A binder for this site on the HTH marR-type domain-containing protein has to cover a hydrophobic surface spread over several helices while accommodating the charged and polar groups around it. The starting design is a 64-residue minibinder of three helices. All structures and effects described here are computed predictions; nothing has been measured.

Target sequence: MNENRETLILDLSASFRKMIRLLQNDINTRFSEHMPYNEFSVLRALFLRSPQMASQIASEVNVTSSHITAVTDRLVRKGFVERKRSNSDRRIVYLEITENGREVTEKLEAVRKEYYKEKFKGWSDQEIEMVLELFGRVL

Starting binder: SSDEYFDALMYAFDYLKNGDVDELFDLLFGDGDDDEDDEAYQEAMARLNNFRKKFQELLEKRKQ

A model of the two together, with the target as the first chain:
């Protein structure tokens, strides 16, 4: 085994972890005057497909079941999401985006897209392709 | 097209930004010492597998 290669892999892992944490903080700062980014992620998931169960959204946007409950409570209080029970099984609760939720989502989607465009504007298409290939192998 | 590449990139980073990075690394690079019967572990793995499926679909679209 090449010890230099092992060291490079450990360094890569540490750097990737640090990059994710920095990007998490960066986008939360960019969204701070609007809503927490994880709230927007849930709202956006409902904008793309509504209604959904909370468990489906939690899986789609990579949040825990406990976090999804807190986030949806906030979105319901803001009038962006409604809870509805299934007619066929009252234990099933669906989440549905409201018209106000759709309007705010459209505005914030532009903010999200502009954030990513600015963040990666120095990357060539070839560099983006290479990163996507690497992500497809690792994740 | 560059739009399809950008969509896949944004999807991957949204997944990474919303989760717990320590949990993710345990799933990807853990040696199997974790309790695989743990409900939290199984939920995290389900979220990762859902991401993998959708991410591969996005990667395939950009080849068209």
């Amino acid at each position: 085994m090449n010890e230099n290669r092992e060291t490079l892999i450990l360094d890569l892992s540490a750097s990737f972890r640090k990059m994710i944490r920095l990007l998490q903080n960066d986008i939360n700062t960019r969204f701070s005057e609007h809503m927490p980014y994880n709230e927007f992620s849930v709202l956006r998931a409902l904008f793309l497909r509504s209604p959904q169960m909370a468990s489906q959204i939690a899986s789609e946007v990579n949040v825990t079941s406990s976090h999804i409950t807190a986030v949806t409570d906030r979105l319901v209080r803001k009038g962006f999401v409604e809870r509805k029970r299934s007619n066929s099984d009252r234990r099933i609760v669906y989440l549905e985006i409201t018209e106000n939720g759709r309007e705010v989502t459209e505005k914030l989607e532009a903010v999200r897209k502009e954030y990513y465009k600015e963040k990666f504007k120095g990357w060539s298409d070839q560099e983006i392709e290479m990163v996507l290939e690497l992500f497809g192998r690792v994740l | 097209s560059s739009d399809e590449y950008f969509d896949a990139l944004m999807y991957a980073f949204d997944y990474l930004k919303n989760g717990d990075v320590d949990e993710l690394f345990d799933l990807l690079f853990g040696d199997g010492d974790d309790d695989e019967d743990d409900e939290a572990y199984q939920e995290a793995m389900a979220r990762l597998n859902n991401f993998r499926k959708k991410f591969q679909e996005l990667l395939e679209k950009r080849k068209q």

Each candidate is built on and compared with the reference, the best design so far. All swaps are in the binder.

Candidate 1 has methionine in place of Leu16 and asparagine in place of Leu59, and the predicted consequence is preserved binding. Met16 reaches target Phe135 but loses a backbone hydrogen bond to target Gln24, while Asn59 trades packing against target Leu132 for a hydrogen bond to its backbone. Gains and losses may cancel, and the starting design remains the reference.

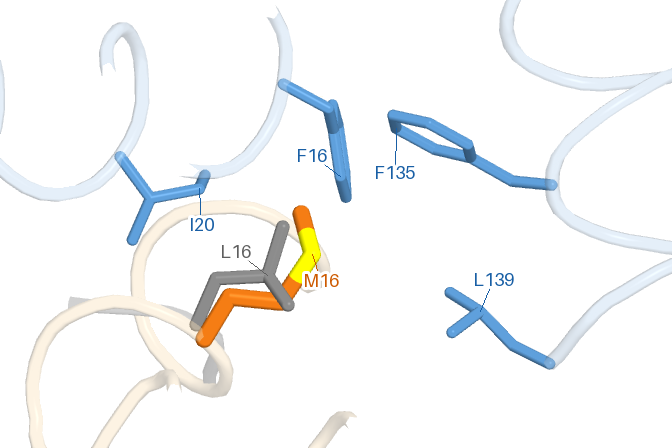
Methionine (orange) in place of Leu16 (gray), with target Phe16, Ile20, Phe135 and Leu139 (blue). Here and below, any dashes link polar atoms that lie close in one sampled model; the text follows the consensus of the predictions, so the two can differ.

If alanine in place of Tyr15 and isoleucine in place of Gly19 are introduced (candidate 2), the predicted verdict is severe impairment. The original residues hydrogen-bond through their backbones to target Asn62 and Gln24, respectively. The new binder cannot be placed reliably, so contacts offer no explanation, and it is discarded.

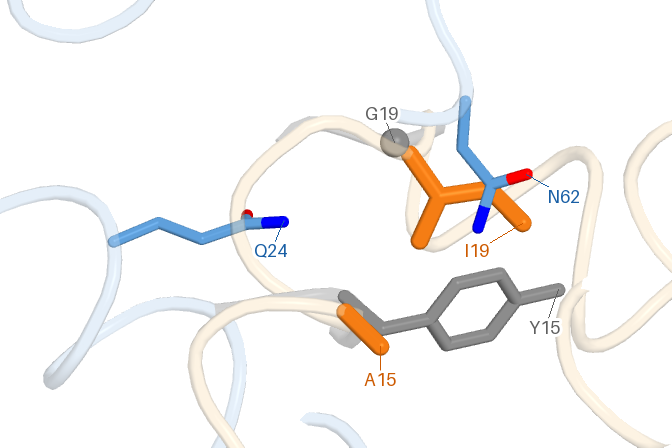
Isoleucine in place of Gly19 and alanine in place of Tyr15, with target Gln24 and Asn62.

Alanine in place of Ser2 and histidine in place of Tyr15 (candidate 3) are expected to yield a much looser binder. Again no trustworthy complex emerges, and both are dropped. Ser2 has no lasting target contact, so suspicion falls on replacing Tyr15, which rests against target Asn62.

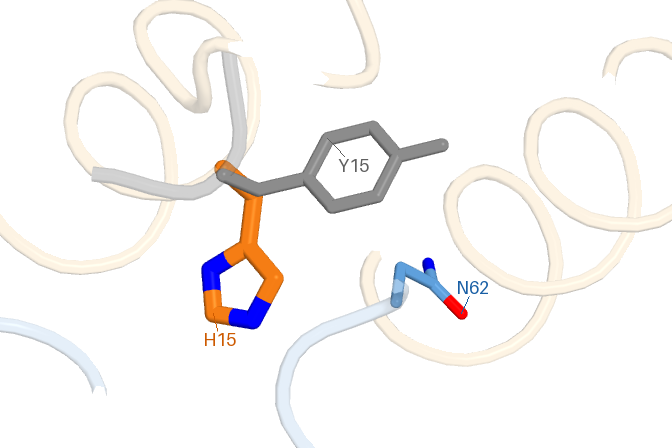
Histidine in place of Tyr15, with target Asn62.

For modelled binding, phenylalanine in place of Leu16 and isoleucine in place of Val21 (candidate 4) are beneficial. The ring keeps leucine's contacts with target Phe16 and Ile20 and extends to Phe135 and Leu139, while Ile21 exchanges target Arg21 for target Phe16. Fuller coverage of this hydrophobic patch probably helps, although neither swap can be credited alone. This becomes the reference.

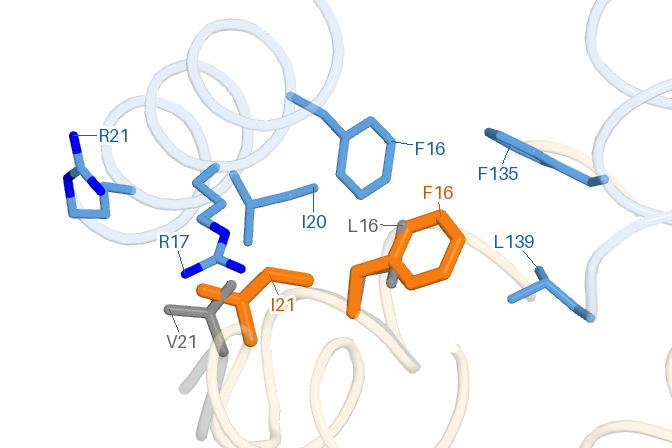
Phenylalanine in place of Leu16 and isoleucine in place of Val21, with target Phe16, Ile20, Phe135 and Leu139.

Candidate 5 has histidine in place of Gly19 and glutamate in place of Phe51, and the computed consequence is greatly weakened binding. Neither new residue holds a target contact, the binder shifts, and its Asp14 loses hydrogen bonds to target Tyr37 and Tyr116. A charge where Phe51 met target Leu139, or bulk in the loop, could be responsible. Neither swap is kept.

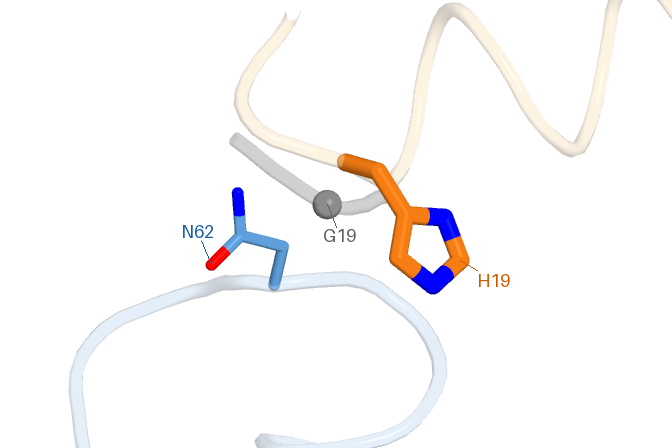
Histidine in place of Gly19, with target Asn62 and the old binder superimposed on the new pose.

If isoleucine in place of Lys17 and leucine in place of Asn18 are introduced (candidate 6), the predicted verdict is improvement. Ile17 keeps the backbone hydrogen bond to target Gln24 and lies against target Leu23 instead of Ile27. Leu18 gives up hydrogen bonds to target Ser41 and Val61 for packing against Tyr37, Asn38 and Ser41. Added nonpolar contact may explain the gain, and both swaps carry forward.

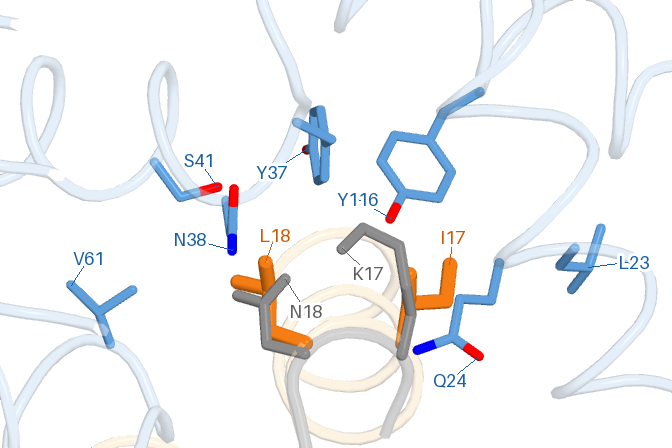
Isoleucine in place of Lys17 and leucine in place of Asn18, with target Leu23, Gln24, Tyr37, Asn38 and Ser41.

Serine in place of Tyr5 and phenylalanine in place of Tyr15 (candidate 7) are expected to yield a tighter binder. Ser5 keeps a hydrogen bond to target Glu129 but leaves Leu132, and Phe15 meets target Asn62 as before. Binder Phe6 and Arg62 now reach target Ile128 and Leu132, respectively, perhaps because serine leaves room. The reference takes both swaps.

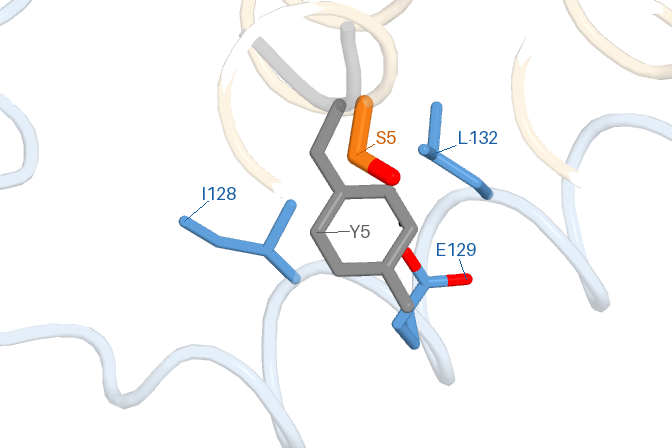
Serine in place of Tyr5, with target Ile128, Glu129 and Leu132.

For modelled binding, glutamate in place of Asp7 and leucine in place of Phe25 (candidate 8) are inconsequential. Neither acid engages the target steadily. Leu25 retains target Arg17 but loses Ser13 and Phe16, suggesting that the ring's extra reach is dispensable. The reference stands.

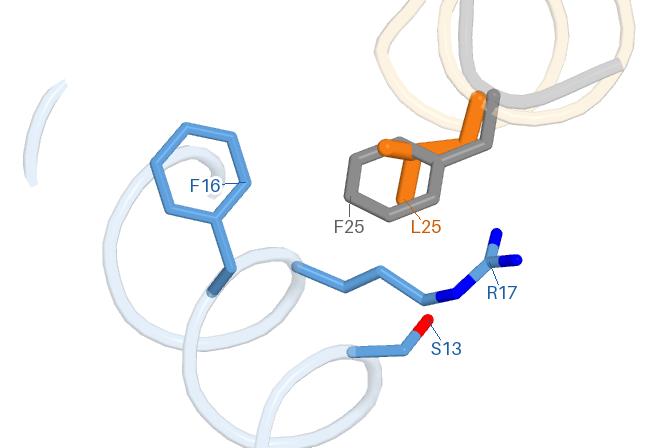
Leucine in place of Phe25, with target Ser13, Phe16 and Arg17.

Candidate 9 has asparagine in place of Leu18 and leucine in place of Phe25, and the predicted consequence is preserved binding. Leu25 behaves as before, and Asn18 recovers its hydrogen bond to target Ser41. That this reversal costs so little hints that Ile17 matters more in candidate 6. Neither swap is adopted.

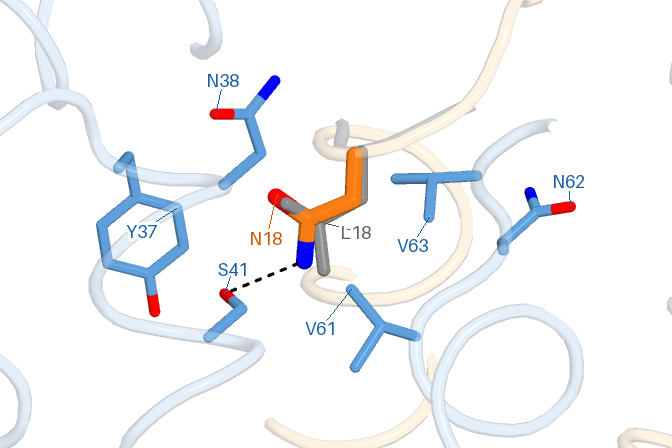
Asparagine in place of Leu18, with target Tyr37, Asn38, Ser41 and Val61.

If serine in place of Gly19 and valine in place of Asp31 are introduced (candidate 10), the computed verdict is no change. Ser19 hydrogen-bonds to target Gln24 and Asn62, which glycine only grazes, and position 31 stays unengaged. The new bonds may merely replace bonds to water. The reference is retained.

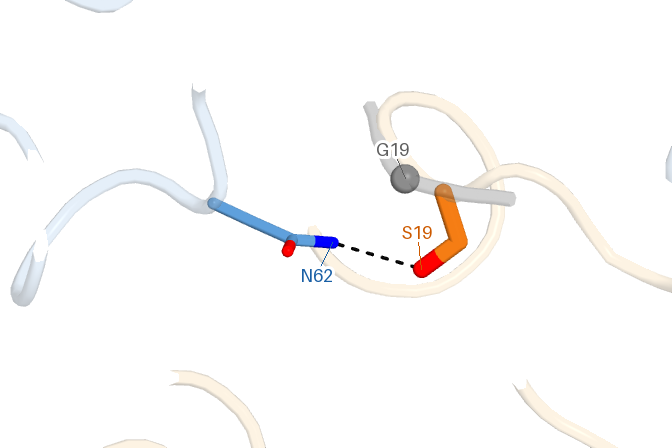
Serine in place of Gly19, with target Asn62.

Glutamate in place of Asp3 and leucine in place of Ala8 (candidate 11) are expected to yield a binder equivalent to the reference. Position 3 finds no steady partner, and Leu8, like alanine, touches only target Leu132. Contact with target Leu139 passes from binder Phe16 to Phe55. The extra bulk apparently adds nothing, and both swaps are set aside.

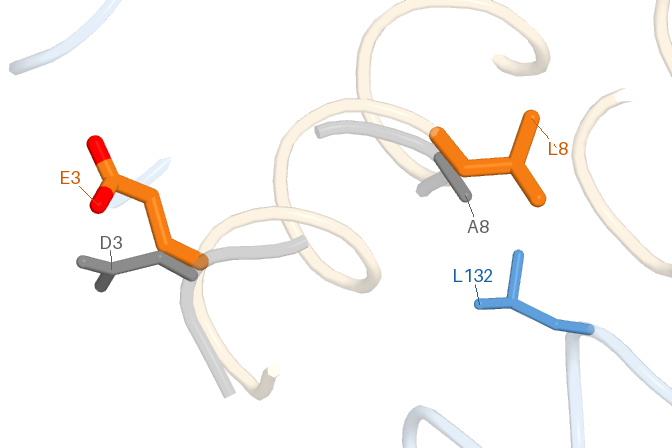
Leucine in place of Ala8 and glutamate in place of Asp3, with target Leu132.

For modelled binding, tryptophan in place of Ser5 and methionine in place of Phe16 (candidate 12) are harmful. Trp5 touches target Ile128 but forfeits the hydrogen bond to Glu129, and Met16 falls short of target Leu139. Either loss could account for the decline, and the candidate is dropped.

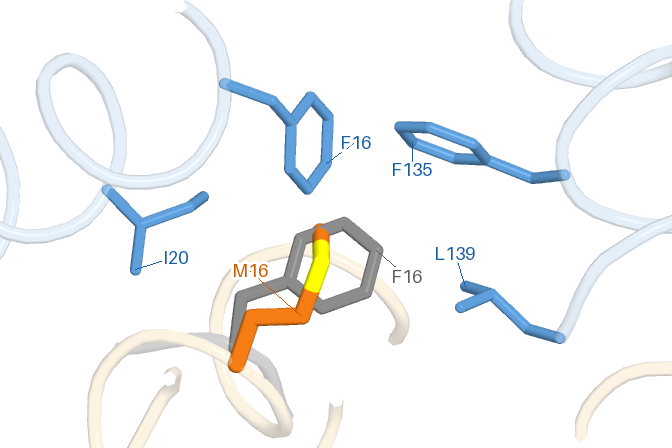
Methionine in place of binder Phe16, with target Phe16, Ile20, Phe135 and Leu139.

Candidate 13 has phenylalanine in place of Leu18 and proline in place of Ile21, and the predicted consequence is weakened binding. Phe18 reaches target Phe40 and Arg112, while binder Met10 loses its contact with that arginine. Pro21 keeps target Ile20 but lets go of Phe16 and Arg17. Crowding by the ring or thinner packing by proline may be at fault, and neither is kept.

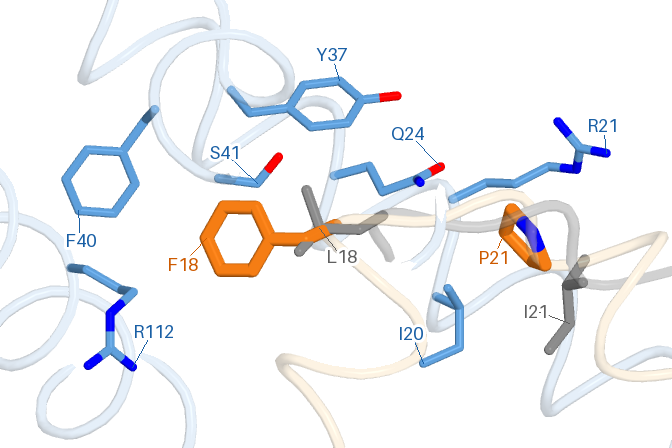
Phenylalanine in place of Leu18 and proline in place of Ile21, with target Ile20, Tyr37, Phe40, Ser41 and Arg112.

If tyrosine is introduced in place of both Ile17 and Leu59 (candidate 14), the computed verdict is severe impairment. Tyr17 adds target Ile27 and Tyr116, and Tyr59 adds target Glu133, while binder Phe6 and Arg62 part from target Ile128 and Leu132. These changes do not readily explain so large a decline. The reference stands.

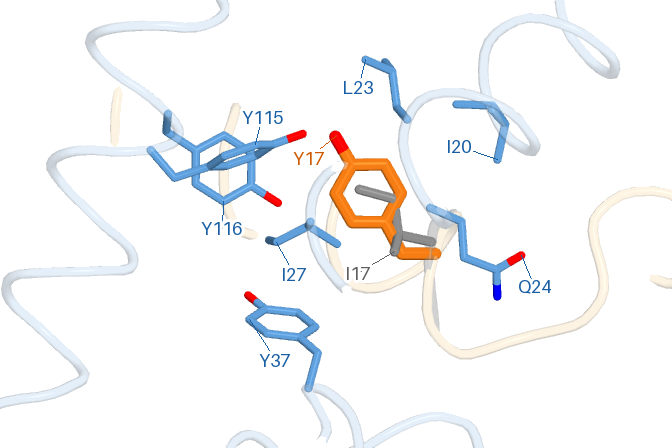
Tyrosine in place of Ile17, with target Leu23, Gln24, Ile27 and Tyr116.

Tyrosine in place of Phe15 and arginine in place of Lys63 (candidate 15) are expected to yield an equivalent binder. Arg63 gains a salt bridge to target Glu133 without evident benefit. Both rings meet target Asn62 alike, which points tentatively to Ser5 as the useful swap in candidate 7. Nothing is carried forward.

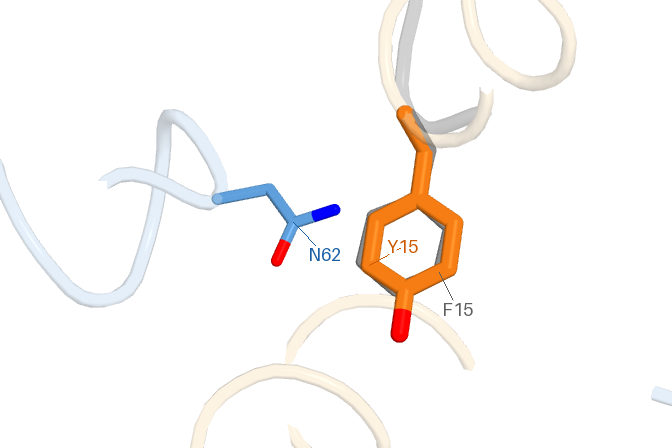
Tyrosine in place of Phe15, with target Asn62.

For modelled binding, glutamate in place of Asp3 and methionine in place of Leu18 (candidate 16) are inconsequential. Position 3 remains unengaged, and Met18 covers target Tyr37, Asn38 and Ser41 as leucine does, so the two seem interchangeable. The reference is unchanged.

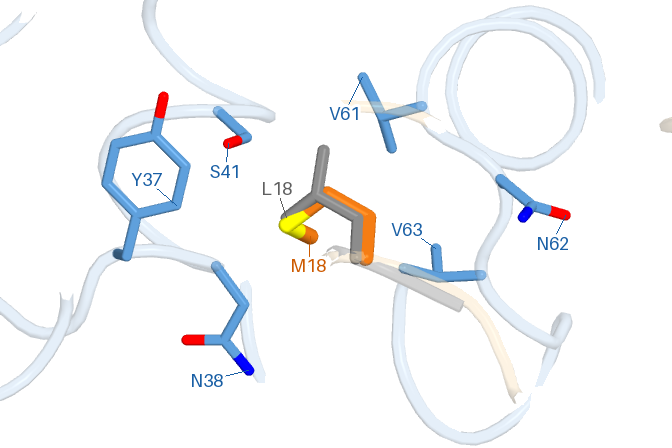
Methionine in place of Leu18, with target Tyr37, Asn38 and Ser41.

Candidate 17 has tryptophan in place of Phe16 and methionine in place of Phe55, and the predicted consequence is weakened binding. Despite its size, Trp16 loses target Leu139. Met55 picks up that residue but abandons target Leu132 and Phe135. A poorer hydrophobic fit is a plausible cause, and neither swap is kept.

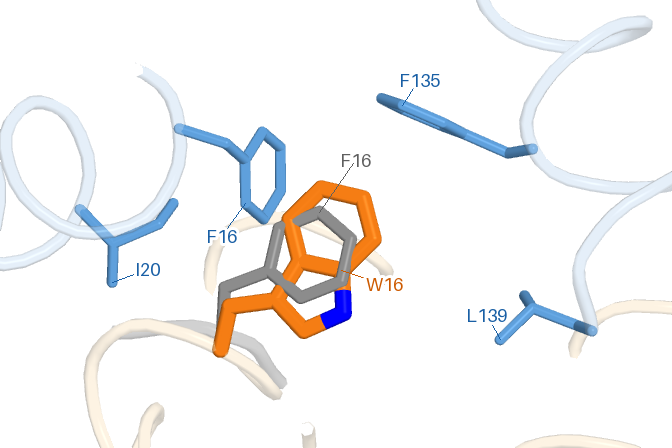
Tryptophan in place of binder Phe16, with target Phe16, Ile20, Phe135 and Leu139.

The best design overall is candidate 7, predicted to bind far better than the start, with a confidently modelled interface. Its new residues are Ser5, Phe15, Phe16, Ile17, Leu18 and Ile21.

Final binder: SSDESFDALMYAFDFFILGDIDELFDLLFGDGDDDEDDEAYQEAMARLNNFRKKFQELLEKRKQ

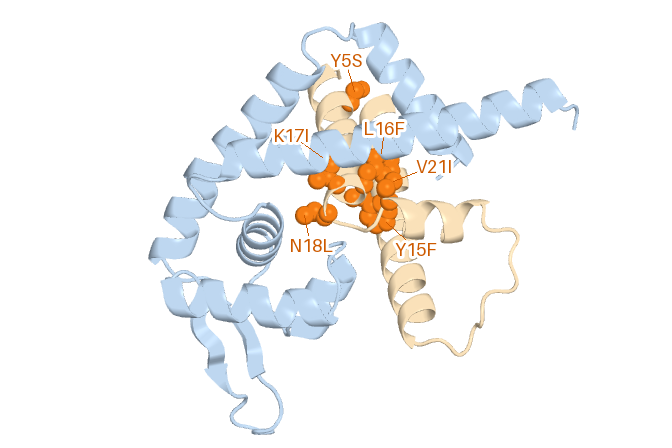
The final complex, with the target pale blue, the binder pale orange and side chains that differ from the start as orange spheres.

The predictions favor a hydrophobic face centered on the binder's first helix, where Leu9, Phe13 and Phe16 together cover target Phe16, Ile20, Phe120, Leu132, Phe135 and Leu139. Binder Ile21, Phe51 and Phe55 extend this face. Around it, binder Asp14 pairs with target Tyr37, Arg112 and Tyr116, binder Asp22 with target Arg17 and Arg21, and binder Arg62 with target Glu129, although no swap tests these three positions.

Because the swaps come in pairs, preferences at single positions are inferences. The favored binder has a small hydrogen-bonding residue at 5, phenylalanine or tyrosine at 15, phenylalanine at 16, isoleucine at 17 and 21, and glycine or serine at 19. Position 18 accepts leucine, methionine or asparagine. The predictions argue against alanine or histidine at 15, bulk at 19, larger rings at 5 and 16, aromatics at 17, 18 and 59, proline at 21, and loss of the rings at 51 and 55.